# Mutating a nanobody against UPF0125 protein SALB1_3432

A tryptophan on a strand, beside an alanine-rich helical stretch, is the most distinctive residue of this site on UPF0125 protein SALB1_3432, from an unclassified Salinisphaera. All structures and binding changes described here come from computation, not from laboratory measurement.

Target sequence: MKQVDVVFALPGRCWRESVRIQAHATAAQVANASGLDAVCRAETGQAPSAYGVYGRKIGGEQVIADGQRLELYRPLTADPRERRRRRAGTDGAAPTA

Starting nanobody: EVQLVESGGGLVQPGGSLRLSCAASGRTSSIYFLGWFRQAPGQEREFVALIYWKDGRTDYSDSAKGRFTISRDNAKNTVYLQMNSLKPEDTGVYFCAALLRSPNGSLYWGQGTQVTVSS

Here is the predicted structure of the unmutated complex.
């Protein structure tokens, strides 16, 4: 088992989860298990565009080490009409370590 | 703070159906979405379905599409997962999860309910 922190951020908003997961779990599996993949789809309409560790992009198949922080990158493209219709963020959610 | 209680799990034959319930209590007026995740033995927890509380939009995993239906009863603060055409691969613990519009930016998780699909 390992403990991995997961973060997903949009301008002015951040979601954090800590996941206890099998040692062999990949970035994609960690993201799915954390629920933050679902948050990304809910907030943006699309899956994360990439994963990262310490600001470096990594593949979804890469195994995440114990104690690392997995970063979910938001989708790069958004429909301009979807951006105009997007509700103001749910401010007041604080990141937790 | 929100508390989530799942129910409705059990043993069912392949091809059968089950309906899971997730009752929410506490700061339920702040719920953004409720959803279901599952964890099969020896596997990682994975997304199944969610429903947005305000407008009722839904999102499904590929494995759930066409077989599972998520619905809600806002008066009871309850979400349901109707599972049809169940397969042995659907066996696992099903967890309810909620995202609030609260300041902490994290999910609340239930304790889980066991679903076993076996002949």
């Amino acid at each position: 088992m390992k403990q991995v922190d997961v973060v997903f951020a949009l301008p002015g908003r951040c979601w954090r989860e800590s996941v206890r997961i099998q040692a062999h779990a990949t970035a994609a599996q960690v993201a799915n298990a954390s629920g933050l993949d679902a948050v990304c789809r809910a907030e943006t309409g699309q899956a994360p565009s990439a994963y990262g560790v310490y600001g470096r992009k990594i593949g979804g198949e890469q195994v995440i080490a114990d104690g690392q922080r997995l970063e979910l990158y938001r989708p790069l493209t958004a429909d301009p009409r979807e951006r105009r219709r997007r509700r103001a963020g749910t401010d007041g959610a604080a990141p937790t370590a | 703070e929100v508390q989530l209680v799942e129910s409705g799990g059990g043993l069912v034959q392949p091809g059968g159906s089950l309906r899971l319930s997730c009752a929410a209590s506490g700061r339920t007026s702040s719920i953004y979405f409720l959803g279901w995740f599952r964890q099969a033995p020896g596997q990682e927890r994975e997304f199944v379905a969610l429903i947005y509380w305000k407008d009722g939009r839904t999102d499904y995993s590929d494995s759930a599409k066409g077989r599972f239906t998520i619905s809600r009863d806002n008066a009871k603060n309850t979400v349901y997962l109707q599972m049809n055409s169940l397969k042995p691969e659907d066996t696992g613990v099903y967890f309810c999860a909620a995202l609030l519009r609260s300041p902490n930016g994290s999910l609340y998780w239930g304790q889980g309910t066991q679903v076993t699909v076996s002949s």

Numbering runs sequentially along each chain, not by an antibody scheme. At the start, the nanobody's CDR3 lies along the target strand bearing Trp15, CDR1 and CDR2 meet the helix around target Ala42, and the framework covers target Ala33 and Gly35. Each step mutates the baseline, the best nanobody so far.

Step 1. Arginine goes in place of Ser106, a CDR3 residue that grazes target Arg16 and Glu17. The mutation is expected to help and joins the baseline. Arginine only brushes the same pair and target Trp15, so the contacts do not explain the gain.

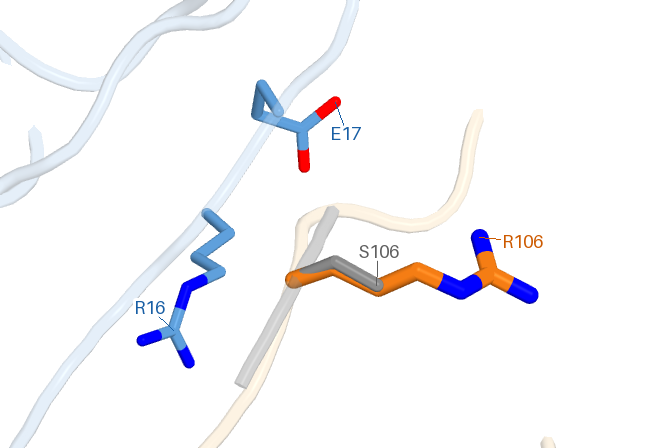
Arginine in place of Ser106 near target Arg16 and Glu17, with the old side chain gray, the new one orange and target residues blue. Each close-up shows one of several predicted models, with close polar atoms joined by dashes; the text goes by what most predictions agree on, which may be fewer bonds.

Step 2. CDR3 takes glycine in place of Ser102, which grazes target Trp15, and isoleucine in place of Gly105, which forms backbone hydrogen bonds with target Cys14 and Arg16. The predicted effect is strongly negative. Ile105 rests on target Trp15 without those bonds, and binder Pro103 loses its backbone bond to target Cys14, suggesting that the loop sits less well along the strand.

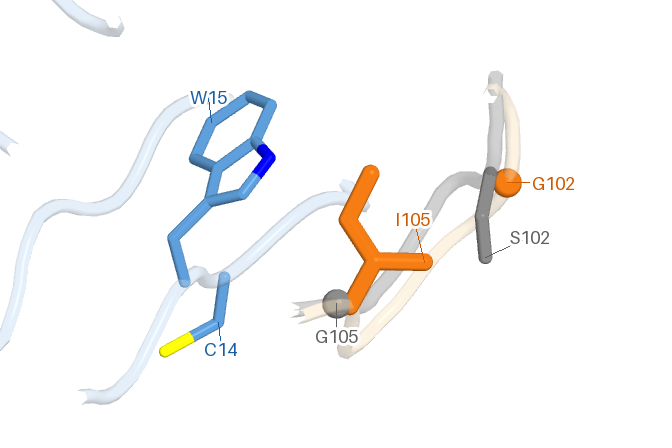
Isoleucine in place of Gly105 and glycine in place of Ser102, with target Cys14 and Trp15.

Step 3. Tryptophan goes in place of Leu99, which lies against target Val39, and threonine in place of the strand-bonded Gly105. Together they are expected to hurt greatly. Trp99 still meets Val39, but Thr105 only skims the strand and binder Pro103 again loses its bond. Either larger side chain might displace the loop.

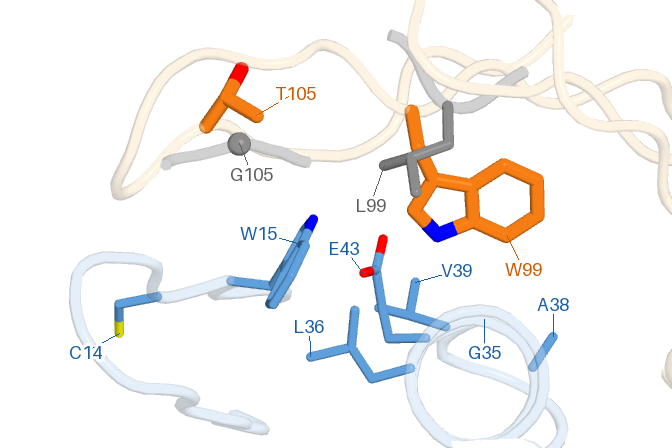
Tryptophan in place of Leu99 and threonine in place of Gly105, with target Cys14, Trp15 and Val39.

Step 4. This step puts tyrosine in place of Arg57, asparagine in place of Asp59 and glycine in place of Pro103. Arg57 has no stable partner, Asp59 forms a salt bridge with target Arg41, and Pro103 bonds to target Cys14. The predicted effect is sharply negative. The complex cannot be modelled reliably, so lost charge pairing and a looser loop are only possible causes.

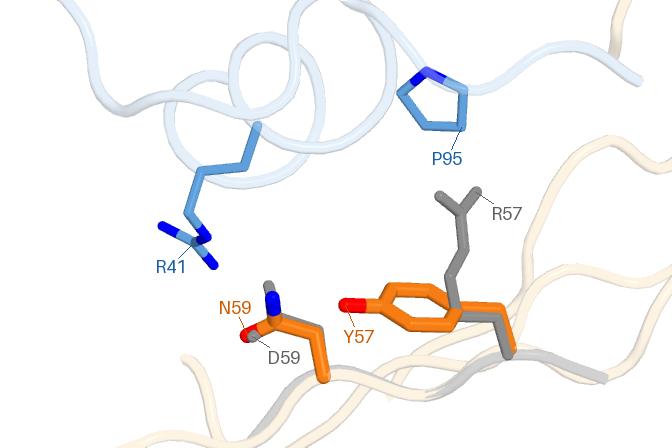
Tyrosine in place of Arg57 and asparagine in place of Asp59, overlaid on the baseline pose with target Arg41 and Pro95.

Step 5. Isoleucine goes in place of Leu50, a CDR2 residue in light contact with target Ala38. This is expected to hurt. Ile50 has no lasting contact, perhaps because branching nearer the backbone shortens its reach toward the helix.

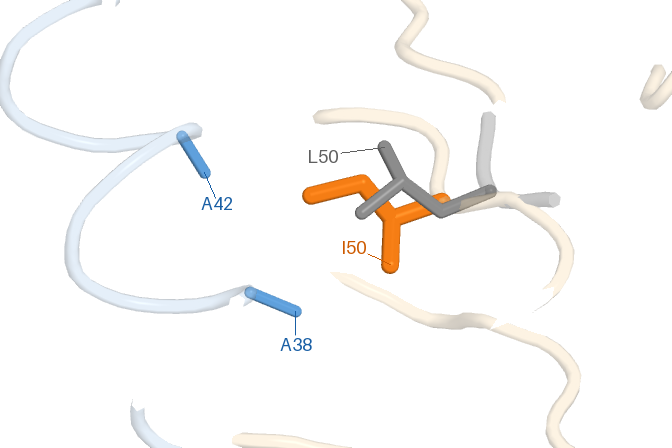
Isoleucine in place of Leu50, with target Ala38 and Ala42.

Step 6. Tryptophan in place of Tyr32 accompanies asparagine in place of Leu99 and glutamate in place of Gly105. Tyr32 lies against target Ala42 and Glu43, bonding to the Ala42 backbone, while Leu99 meets target Val39 and Gly105 the strand. The predicted effect is strongly negative. Trp32 bonds to target Glu43 and Asn99 to target Trp15, and Glu105 keeps the strand bonds while adding a salt bridge to target Arg13. These polar gains may not repay the lost helix packing and the loss, once more, of binder Pro103's bond.

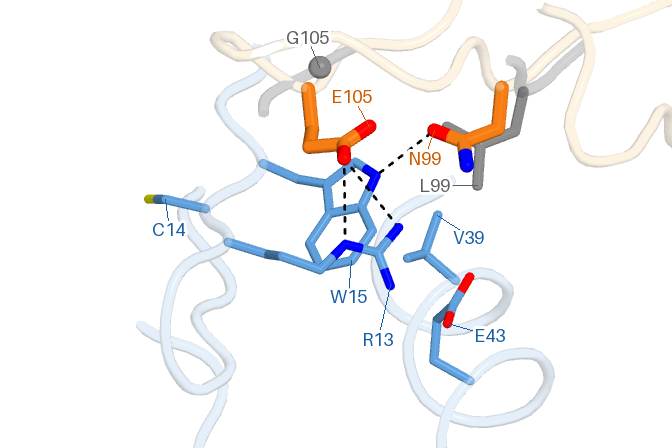
Glutamate in place of Gly105 and asparagine in place of Leu99, with target Arg13, Trp15 and Val39.

Step 7. CDR3 receives isoleucine in place of Asn104, tryptophan in place of Arg106 and methionine in place of Leu107. Asn104 bonds to the target's Cys14 backbone and Arg106 skims the strand. Leu107 covers target Gly35 and Val39, with its backbone bonded to target Glu17. The trio is expected to hurt badly. Trp106 and Met107 both settle against Glu17 and the backbone bond survives, but Asn104's bond and Leu107's helix contacts disappear, which plausibly costs more.

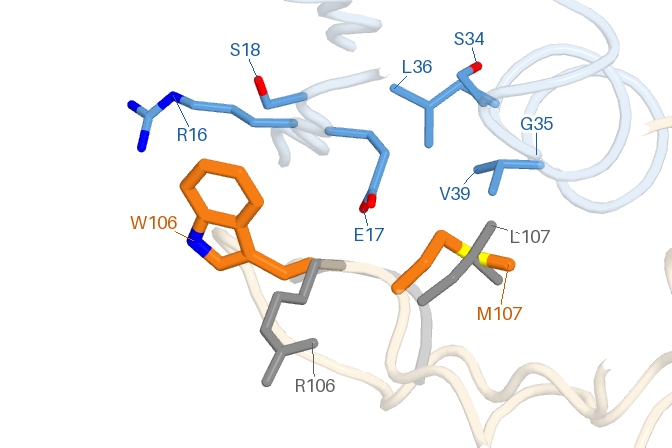
Methionine in place of Leu107 and tryptophan in place of Arg106, with target Arg16, Glu17, Gly35 and Val39.

Step 8. The mutations are tyrosine in place of Leu50, alanine in place of Leu99 and proline in place of Gly105. The old residues touch the target's Ala38, Val39 and strand backbone, respectively. The predicted effect is positive, and all three enter the baseline. Tyr50 lies against target Arg41 and Ala42 and bonds to the Arg41 backbone, Ala99 grazes target Trp15, and Pro105 nestles against target Cys14 and Trp15. The new packing may outweigh losing Gly105's bonds and binder Asp59's salt bridge, though no single mutation can be credited.

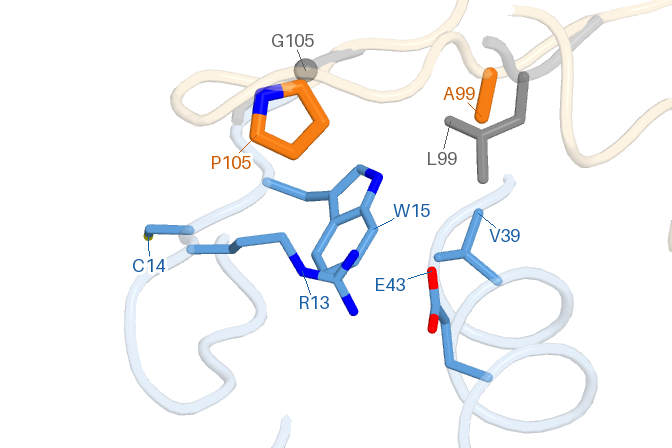
Proline in place of Gly105 and alanine in place of Leu99, with target Cys14, Trp15 and Val39.

Step 9. CDR1 takes isoleucine in place of Tyr32, now bonded to target Trp15 and Glu43, and glycine in place of Phe33, which covers target Ala38, Val39 and Ala42. A large negative effect is predicted. Ile32 reaches Trp15, but Gly33 makes no stable contact, and binder Phe37, Tyr50 and Tyr52 each lose some helix packing. The aromatic rings seem to support one another.

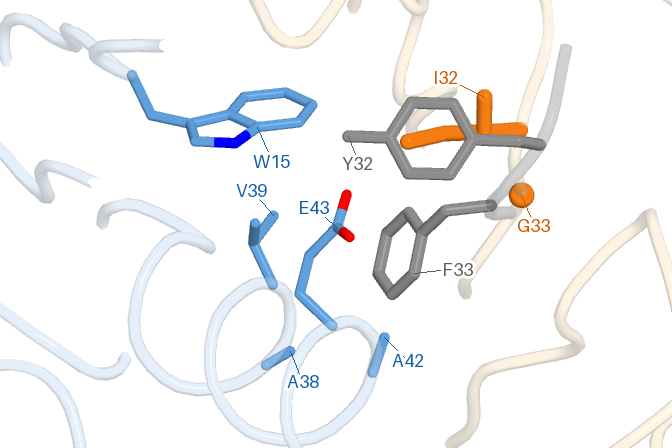
Isoleucine in place of Tyr32 and glycine in place of Phe33, with target Trp15, Ala38, Val39 and Ala42.

Step 10. Arginine goes in place of Tyr50, valine in place of Pro105 and alanine in place of Leu107. On the target, Tyr50 touches Arg41 and Ala42, Pro105 touches Cys14 and Trp15, and Leu107 spans Glu17, Gly35 and Val39. The set is expected to hurt severely. No dependable binding arrangement emerges, so repulsion from Arg41 and lost nonpolar surface remain conjectures.

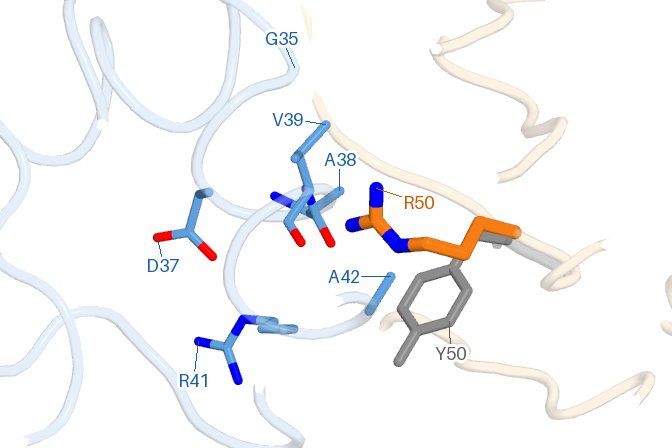
Arginine in place of Tyr50, overlaid on the baseline pose with target Ala38, Arg41 and Ala42.

Step 11. Valine in place of Phe33 and phenylalanine in place of Tyr50 alter two helix contacts, while alanine in place of Pro105 alters one with target Cys14 and Trp15. The predicted effect is negative. Val33 loses touch with the helix, Phe50 meets target Ala38 and Ala42 without a hydrogen bond, and Ala105 retains only Trp15. The smaller side chains probably fill the interface less completely.

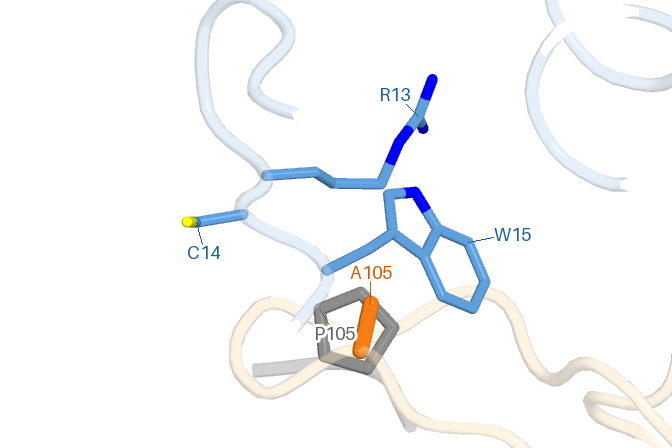
Alanine in place of Pro105, with target Arg13, Cys14 and Trp15.

Step 12. Glycine goes in place of Leu100, a CDR3 residue with no consistent target contact. It is expected to hurt. Gly100 merely brushes target Trp15, which does not explain the decline, although glycine could make the loop too flexible.

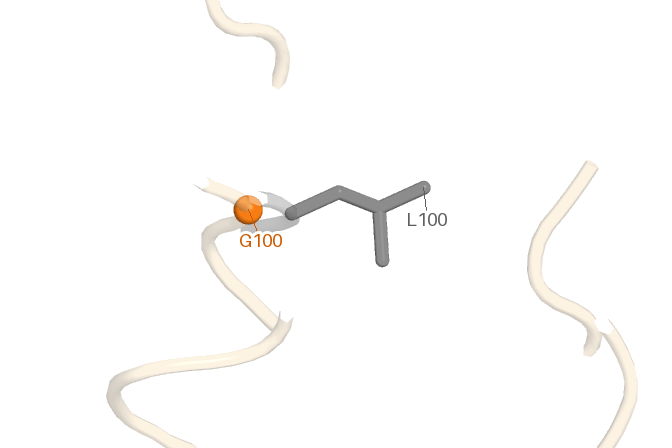
Glycine in place of Leu100, with no target residue near enough to draw.

Step 13. Histidine in place of Tyr32 comes with tryptophan in place of Pro103 and histidine in place of Arg106. Tyr32 bonds to target Trp15 and Glu43, whereas the other two now only skim the strand. The predicted effect is strongly negative. His32 keeps Glu43 but loses Trp15, Trp103 finds no stable partner, and His106 bonds to the target's Arg16 backbone. The smaller CDR1 ring or the loss of proline's stiffness could be responsible.

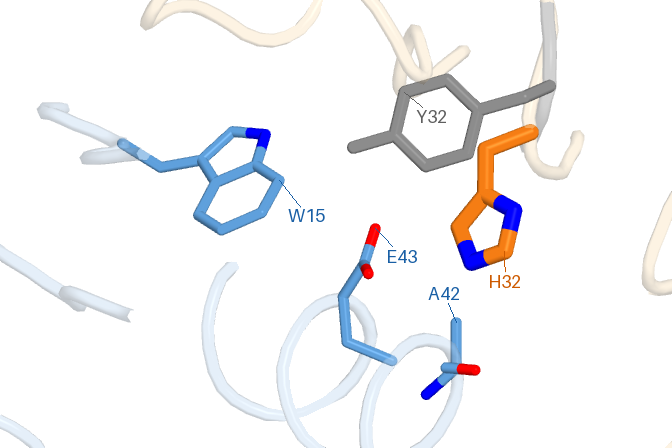
Histidine in place of Tyr32, with target Trp15, Ala42 and Glu43.

Step 14. Phenylalanine goes in place of Tyr52, which rests on target Ala42, and serine in place of the strand-grazing Arg106, reversing step 1. The pair is expected to help and is carried forward. Phe52 stays on Ala42 and Ser106 remains peripheral. Binder Tyr32 regains its bond and packing with Ala42, and binder Tyr50 shifts from target Arg41 toward Ala38. The rings may fit the helix better, but the two mutations' shares cannot be separated.

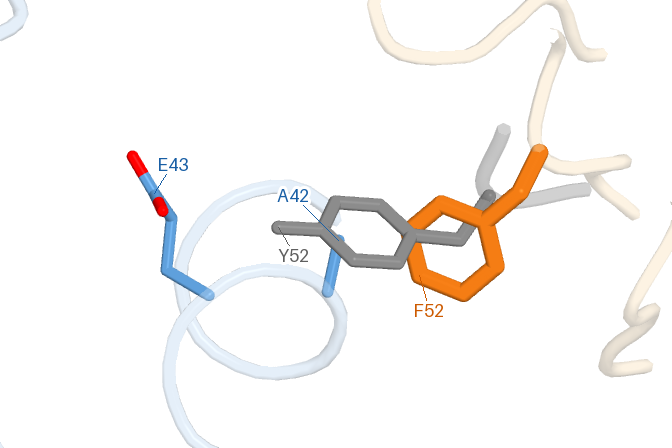
Phenylalanine in place of Tyr52, with target Ala42 and Glu43.

Step 15. This step puts phenylalanine in place of Tyr32 and leucine in place of Phe52, both on target Ala42, plus threonine in place of Ser106, which brushes target Trp15 and Glu17. The predicted effect is heavily negative. The modelled complex is too uncertain to show why, though phenylalanine lacks the hydroxyl that probably bonds Tyr32 to the helix.

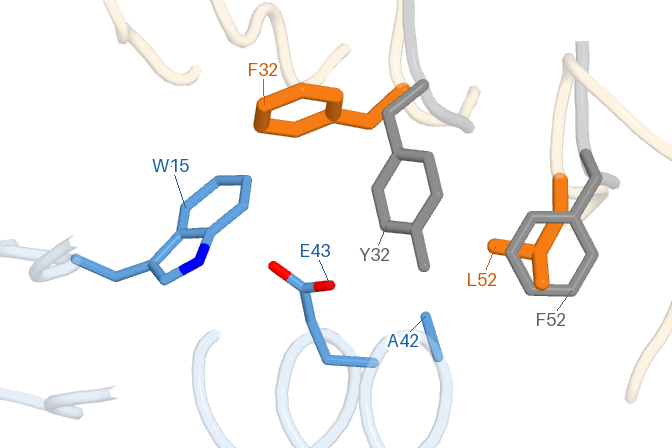
Phenylalanine in place of Tyr32 and leucine in place of Phe52, overlaid on the baseline pose with target Trp15, Ala42 and Glu43.

Step 16. Threonine goes in place of Tyr32, arginine in place of Ser106 and phenylalanine in place of Leu107. Tyr32 holds target Ala42 and Glu43, Ser106 skims the strand, and Leu107 spans target Glu17, Gly35 and Val39. These mutations are expected to hurt greatly. Thr32 only grazes Glu43, Arg106 brushes target Trp15, and Phe107 keeps the helix contacts but releases Glu17. A weaker hold on both helix and strand is the likely cause.

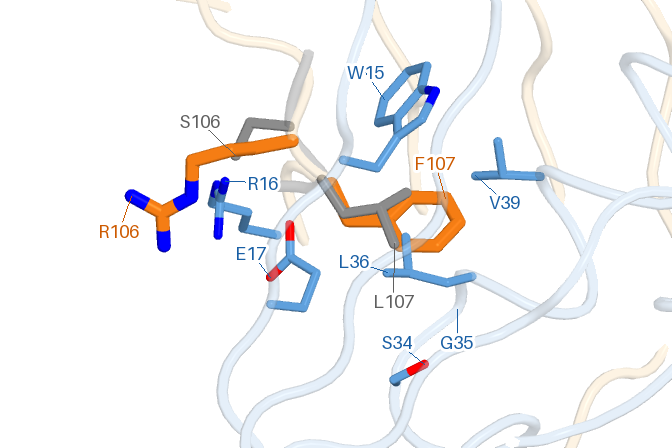
Phenylalanine in place of Leu107 and arginine in place of Ser106, with target Trp15, Glu17, Gly35 and Val39.

The best design overall comes from step 14 and is predicted to bind far better than the starting nanobody. It differs by Tyr50, Phe52, Ala99 and Pro105.

Final nanobody: EVQLVESGGGLVQPGGSLRLSCAASGRTSSIYFLGWFRQAPGQEREFVAYIFWKDGRTDYSDSAKGRFTISRDNAKNTVYLQMNSLKPEDTGVYFCAAALRSPNPSLYWGQGTQVTVSS

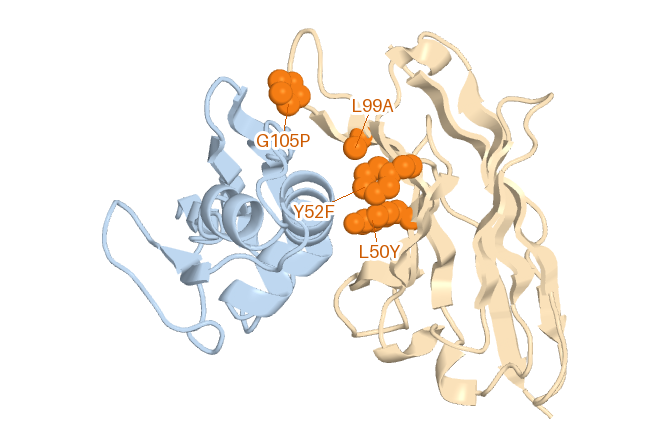
The final complex, with the target pale blue, the nanobody pale orange and side chains that differ from the start as orange spheres.

The predictions favor aromatic rings over the small, nonpolar face formed by target Ala38, Val39 and Ala42. Binder Tyr32, Phe33, Tyr50 and Phe52 supply them, and both tyrosines bond to the Ala42 backbone. Around target Trp15, they favor the compact binder pair Ala99 and Pro105, introduced together with Tyr50. Binder Arg101 also lies on Trp15 and forms a salt bridge with target Glu43, while binder Leu107 links target Glu17 to the helix. Framework residues Phe37, Glu44, Arg45, Phe47 and Trp109 complete the interface but are never varied.

The predictions disfavor shrinking the CDR1 rings, placing isoleucine at binder position 50 or glycine at 100, and trading nonpolar packing for polar contacts. Every variant that replaces binder Tyr32 or Leu107, or puts a beta-branched residue at 105, is expected to bind much more weakly, although each carries other mutations that may share the blame.